The target is a thioredoxin domain-containing protein from Pseudomonadota.

Target sequence: MNKIRHPRAPALTVERWFNTPQPITLESLRGKVVVMESFQMLCPGCVSHGLPQVSRVYATFPQDKVAVIGLHTVFEHHDVMTAQALKTFLSEYRIPFPVGVDMPSAESDIPQTMQAYAMRGTPTLTLIDQQGYLRQQYFGQVDDLALGAEIGALLSESLSVPSEEPVTSGCSDGQCAL

The starting design, a 67-residue minibinder: GYTFKSDEEAEEYLDKLLDQFAKAKTQRDKDRIYRTIYYITLYQFDQNDKLLRKQFRKLRDTRQKHN

Predicted starting complex, target first:
Amino acid sequence: MNKIRHPRAPALTVERWFNTPQPITLESLRGKVVVMESFQMLCPGCVSHGLPQVSRVYATFPQDKVAVIGLHTVFEHHDVMTAQALKTFLSEYRIPFPVGVDMPSAESDIPQTMQAYAMRGTPTLTLIDQQGYLRQQYFGQVDDLALGAEIGALLSESLSVPSEEPVTSGCSDGQCAL
Amino acid sequence: GYTFKSDEEAEEYLDKLLDQFAKAKTQRDKDRIYRTIYYITLYQFDQNDKLLRKQFRKLRDTRQKHN
Repeated sequence: MNKIRHPRAPALTVERWFNTPQPITLESLRGKVVVMESFQMLCPGCVSHGLPQVSRVYATFPQDKVAVIGLHTVFEHHDVMTAQALKTFLSEYRIPFPVGVDMPSAESDIPQTMQAYAMRGTPTLTLIDQQGYLRQQYFGQVDDLALGAEIGALLSESLSVPSEEPVTSGCSDGQCAL
Repeated sequence: GYTFKSDEEAEEYLDKLLDQFAKAKTQRDKDRIYRTIYYITLYQFDQNDKLLRKQFRKLRDTRQKHN
């Protein structure tokens, strides 16, 4: 019987964090299901659907079991979608959960975490399980009931200690130059 | 792009766009008007936090009424 293998979620490479007392790493979130919304302020679906949806997730699930984070993955109009504008946006839109600015790339319009996750655009909703494995990546709109059911399924999975998989030195799974 | 003689002129134009957004009948038109409003807001008021907050608040309130 073949076991299902899930890739380890790539590291978050974040320039600046808002709405959190400390920078967030995926390691710091182990034991929780992570719901990450990648968005841009200029993205209509992000503001009309994605951000409200994950705000509802944040209000619905216990925060000791489900971590909601936002990632501002600016891949266009870099001159206007600045970290300072984002700070004002988060305040006025009353976003309660932590939001990171995805680290710009010197060699691409596509920022570093967006590249590492091979995201196709925004909004992108990412589910990472309690052990740090990438389980889902939805581009576009996701149904609330489907999302809630998926989160619930991930929460019901038993935690296990991954003692058989060595961590390669200096590299994340499959990539060395993030 | 858009060129305005003053912040007040830009605000008046944005108010007209907000009205057009509220009245738009297709998602394609709503999305186009939305991006125009946000682009002008971010470009014009980048160095004026008070006006930036004001425009974000107007957009938030308009979307909540018509979402």

The site on the target combines hydrophobic side chains (M41, L42, P44, V47, V80, F89 and Y93) with polar and charged ones, including E76, H77, T88 and E92. The binder meets it with its second and third helices. All structures and binding effects described here are computed, not measured. Each mutant is compared with the baseline, the best design up to that point.

## Positions 42 and 57

With L to V at position 42 and R to Y at position 57, the binder is predicted to grip the target far worse. In the baseline, binder L42 rests against target M41, L42 and V80, while binder R57 forms a salt bridge with target E92. Valine has less reach and tyrosine lacks the charge, so either could be responsible. The mutant cannot be placed reliably on the target and is dropped.

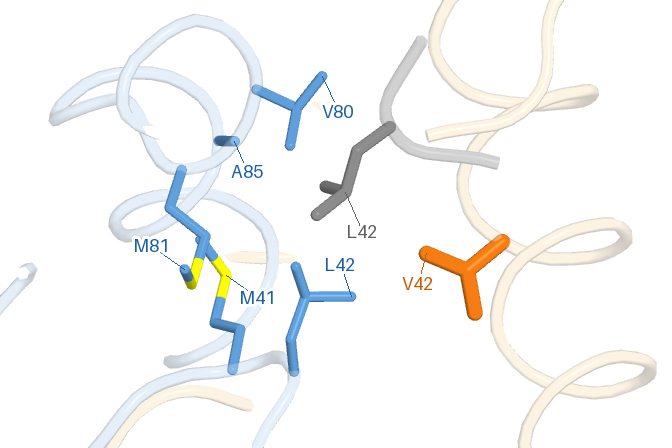
L to V at position 42, overlaid on the baseline pose, with the old side chain gray, the new one orange and target M41, L42, V80, M81 and A85 blue. Each close-up shows one of several predicted models, with close polar atoms joined by dashes; only those that persist from model to model count as bonds in the text.

## Position 35

R to Y at position 35: predicted binding deteriorates. On helix 2, binder R35 forms a salt bridge with target E76, hydrogen-bonds to the backbone of target L42 and lies against P44. The mutant's pose is uncertain, but losing the charge pair is a plausible cause. Arginine stays.

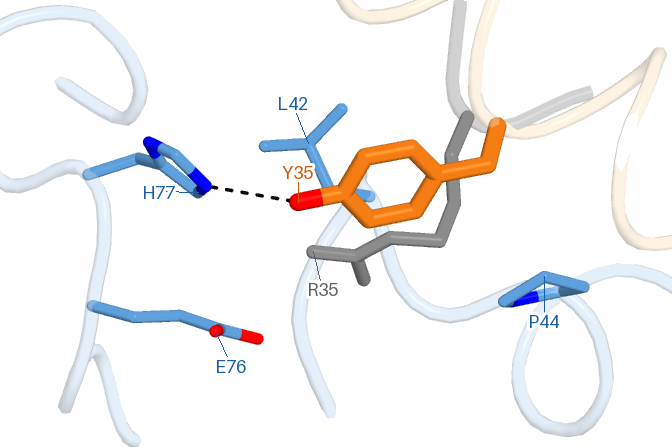
R to Y at position 35, with target L42, P44, E76 and H77.

## Position 43

Should the binder carry Y to Q at position 43, its affinity is expected to rise. The tyrosine on helix 2 leans on target V80, which glutamine only grazes. Elsewhere, binder Y39 reaches target L42, the backbone of binder F56 hydrogen-bonds to target Y93, and binder R60 pairs with target E92, although binder R53 loses its packing there. Removing the ring may let both helices settle better. This mutant becomes the baseline.

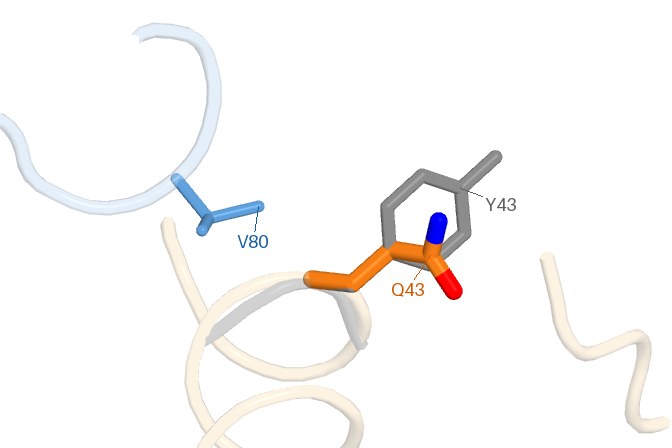
Y to Q at position 43, with target V80.

## Positions 34 and 49

Grafting Y to H at position 34 and D to E at position 49 onto the baseline improves its predicted grip. On helix 2, histidine still touches target P44 and V47 but gives up tyrosine's contacts with target L42 and C43 and its hydrogen bond to the M41 backbone. On helix 3, glutamate rests against target T88, where aspartate made a hydrogen bond. These contacts do not explain the gain, and neither mutation can be credited alone. Both are carried forward.

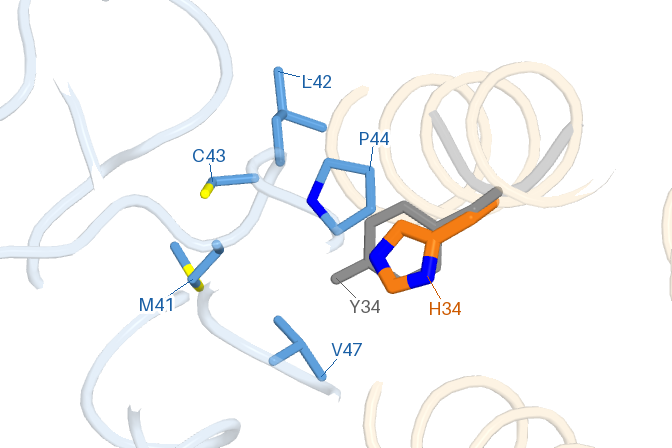
Y to H at position 34, with target M41, L42, C43, P44 and V47.

## Position 38

With Y to M at position 38, the modelled binder grips the target better. The tyrosine on helix 2 contacts target F89 and Y93 and hydrogen-bonds to the latter, whereas methionine settles against target L42. Binder R63 also gains packing against target V47 and S48. A flexible hydrophobic chain may fit this patch well enough to outweigh the lost hydrogen bond. Methionine joins the baseline.

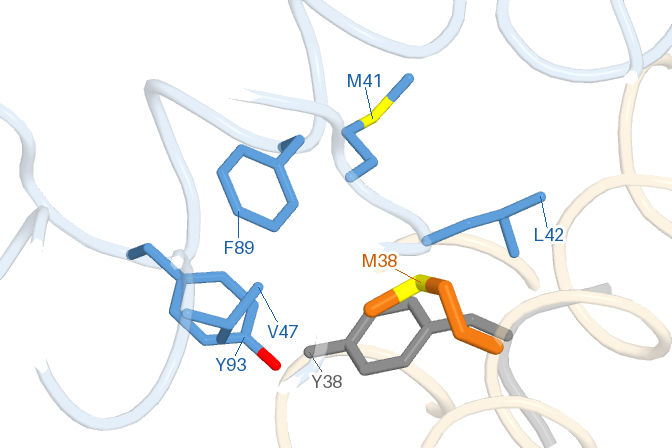
Y to M at position 38, with target M41, L42, V47, F89 and Y93.

## Lysine at position 39

Y to K at position 39: computed binding weakens. Binder Y39, on helix 2, spreads across target L42, H77 and V80, while lysine merely brushes the first two. A narrow, charged chain probably covers this surface less well than a broad ring. The baseline is unchanged.

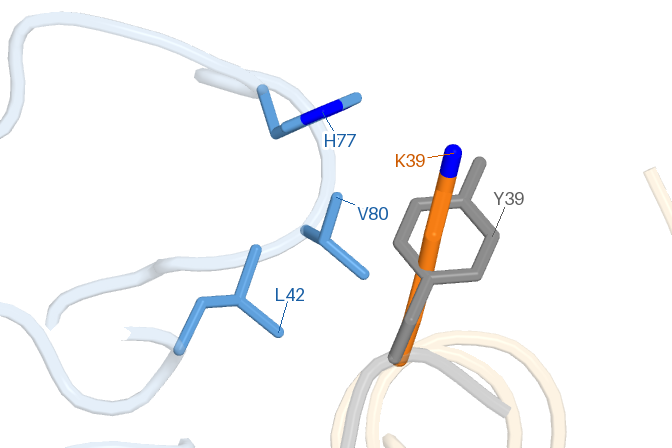
Y to K at position 39, with target L42, H77 and V80.

## Position 2

Should the binder carry Y to F at position 2, its affinity is predicted to hold about steady. Neither residue makes lasting contact with the target from this loop, so the hydroxyl likely matters little to binding. The mutation is not kept.

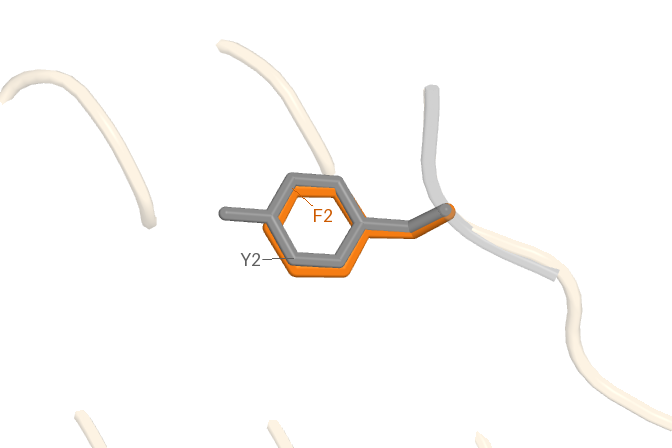
Y to F at position 2, with no target residue near enough to show.

## Position 31

Grafting D to P at position 31 onto the baseline leaves its predicted grip essentially unchanged. Both residues sit against target P44, suggesting that this contact needs no charge. Proline often disrupts helices but seems tolerated at this point in helix 2. Aspartate remains.

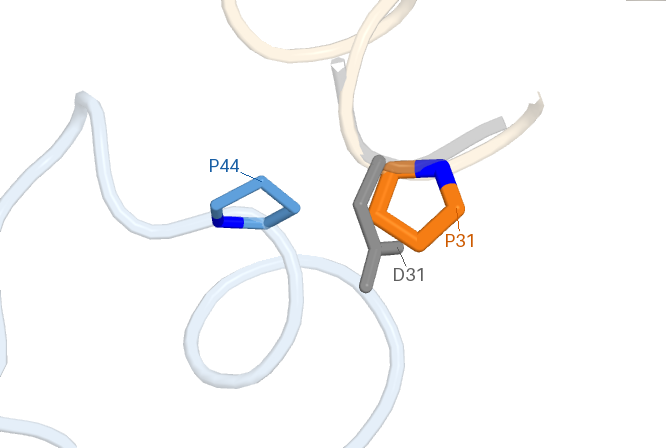
D to P at position 31, with target P44.

## Positions 34 and 59

With H to M at position 34 and L to E at position 59, the binder is expected to grip far worse. In the baseline, binder H34 lies against target P44 and V47, and binder L59, on helix 3, skims target Y93. No dependable pose emerges for the mutant. Losing the ring could hurt, as could placing a charge beside a hydrophobic surface, but the effects cannot be separated. Both mutations are discarded.

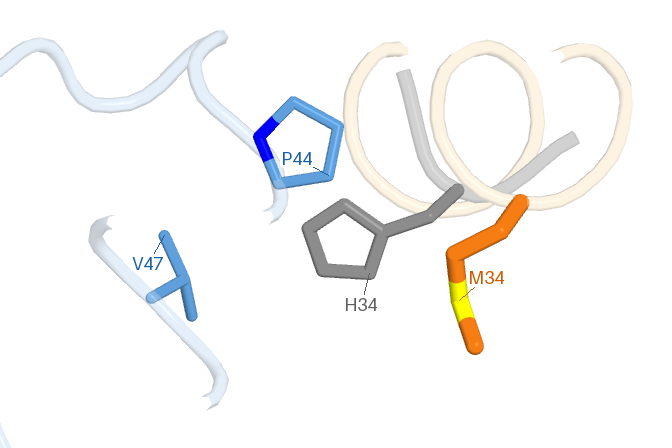
H to M at position 34, overlaid on the baseline pose, with target P44 and V47.

## Serine at position 39

Y to S at position 39: modelled binding declines. Serine loses tyrosine's contacts with target H77 and V80 and scarcely reaches target L42. Binder R35 also loses its hydrogen bond to the target backbone, and binder F56 its hold on target Y93. Together with the lysine result, this suggests that the ring supplies packing that neither replacement can. Tyrosine stays.

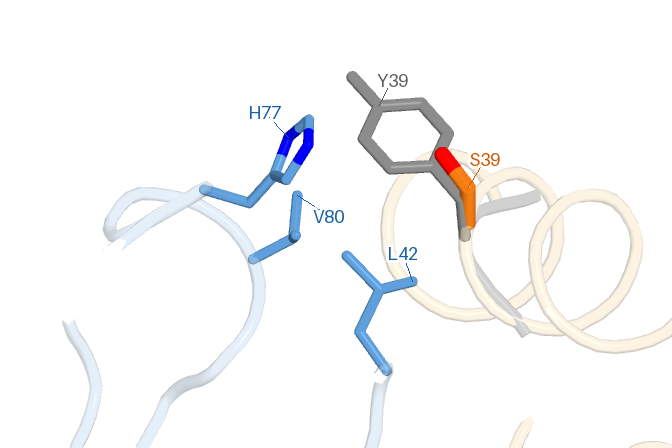
Y to S at position 39, with target L42, H77 and V80.

## Methionine at position 43

Should the binder carry Q to M at position 43, its computed affinity stays about level. Glutamine rests on target V80 in the current baseline, and methionine touches it only lightly. Glutamine's earlier advantage over tyrosine may therefore owe more to its slim, flexible shape than to its amide. The baseline keeps glutamine.

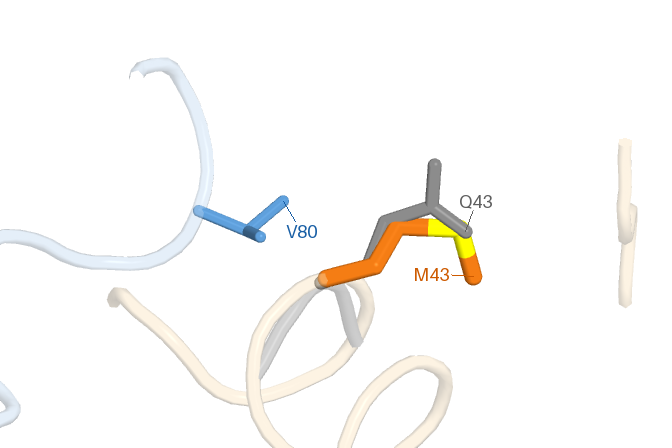
Q to M at position 43, with target V80.

## Position 63

Grafting R to V at position 63 onto the baseline tightens its predicted grip. Arginine, late in helix 3, lies against target V47 and S48, whereas valine just grazes S48. The backbone of binder F56 also loses its hydrogen bond to target Y93. The contacts do not account for the improvement, though a long, charged chain may be costly to confine here. Valine is carried forward.

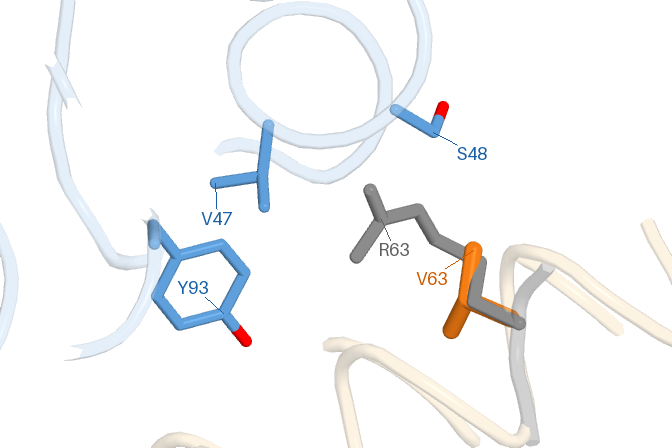
R to V at position 63, with target V47, S48 and Y93.

## Position 60

With R to Y at position 60, the binder is predicted to grip about as well as before. Both residues meet target Y93 from helix 3. Tyrosine gives up a hydrogen bond to the backbone of target E92 but removes a positive charge near target R94. Binder R57 then takes on both that bond and that unfavorable proximity, which may explain the even result. Arginine is retained.

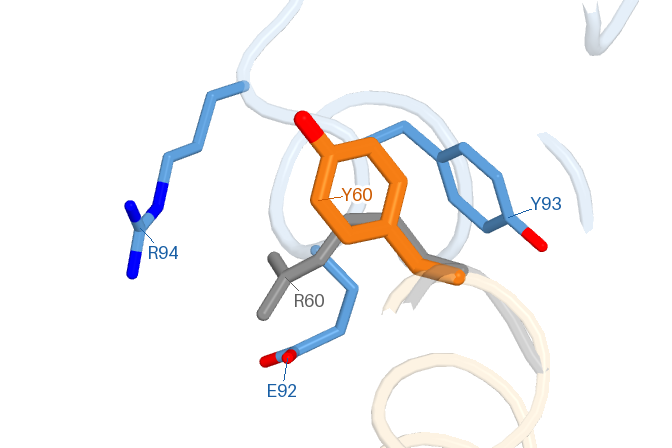
R to Y at position 60, with target E92, Y93 and R94.

## Positions 38 and 53

M to Y at position 38 and R to K at position 53: predicted binding deteriorates sharply. Binder M38 now nestles against target M41, L42 and F89. Tyrosine keeps F89 but trades the other two for V47 and Y93, hydrogen-bonding to the latter. On helix 3, lysine preserves arginine's packing against target T88 and E92 but loses the hydrogen bond to S91 and the salt bridge with E92. The earlier preference for methionine casts suspicion on tyrosine, though this mutant alone cannot divide the blame. Neither mutation is kept.

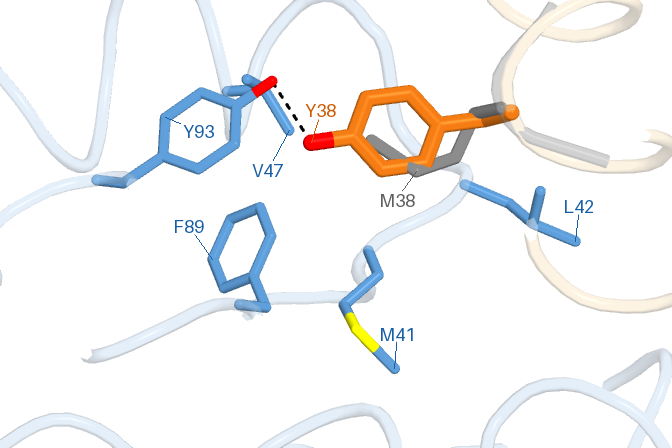
M to Y at position 38, with target M41, L42, V47, F89 and Y93.

## Position 53

Should the binder carry only R to K at position 53, its affinity is expected to hold roughly steady. Lysine again lies against target T88 and E92 without arginine's polar bonds, which thus seem dispensable. This points to tyrosine at position 38 as the main cause of the preceding loss, although the two mutations may interact. The baseline stands.

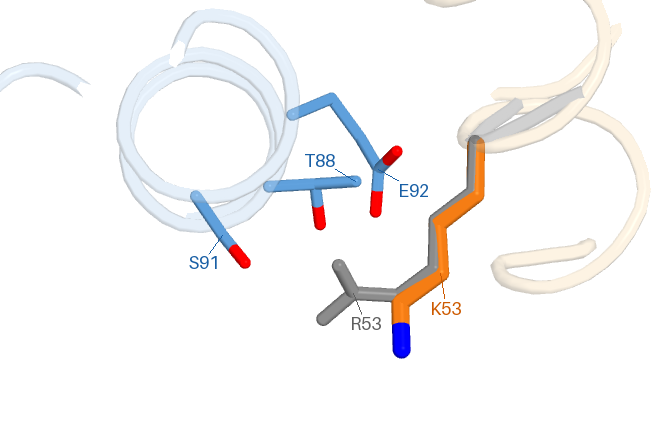
R to K at position 53, with target T88, S91 and E92.

## What the target wants

The best design carries Y to H at position 34, Y to M at position 38, Y to Q at position 43, D to E at position 49 and R to V at position 63. It is predicted to bind far better than the start, with a confidently modelled interface.

Final sequence: GYTFKSDEEAEEYLDKLLDQFAKAKTQRDKDRIHRTIMYITLQQFDQNEKLLRKQFRKLRDTVQKHN

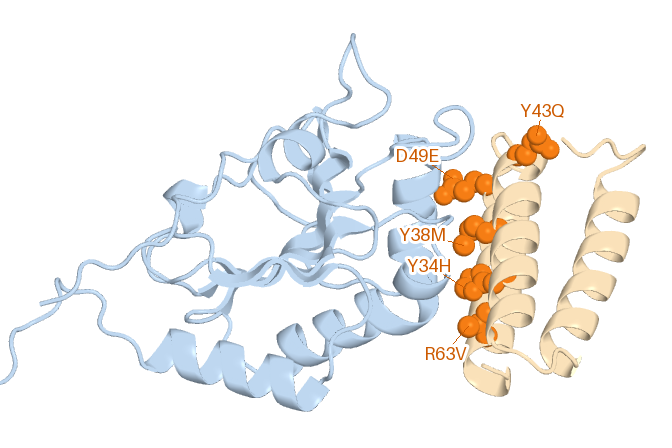
The final complex, with the target pale blue, the binder pale orange and side chains that differ from the start as orange spheres.

On binder helix 2, the predictions favor hydrophobic cover for target M41, L42, V80 and F89: a flexible methionine at position 38 and an aromatic ring at 39, alongside leucine at 42. They also favor arginine at 35, opposite target E76, and a slim chain at 43. Histidine at 34 meets target P44 and V47, though its benefit is seen only together with glutamate at 49.

On helix 3, binder L52 and F56, neither of them varied, cover target T88, with F56 extending to F89 and Y93. Binder R53, R57 and R60 surround target E92, but lysine at 53 or tyrosine at 60 serves about equally well, and valine is preferred to arginine at 63.

The predictions argue against tyrosine at binder positions 35, 38 and 43, and against lysine or serine at 39. They also disfavor two pairs whose members are untested alone: valine at 42 with tyrosine at 57, and methionine at 34 with glutamate at 59.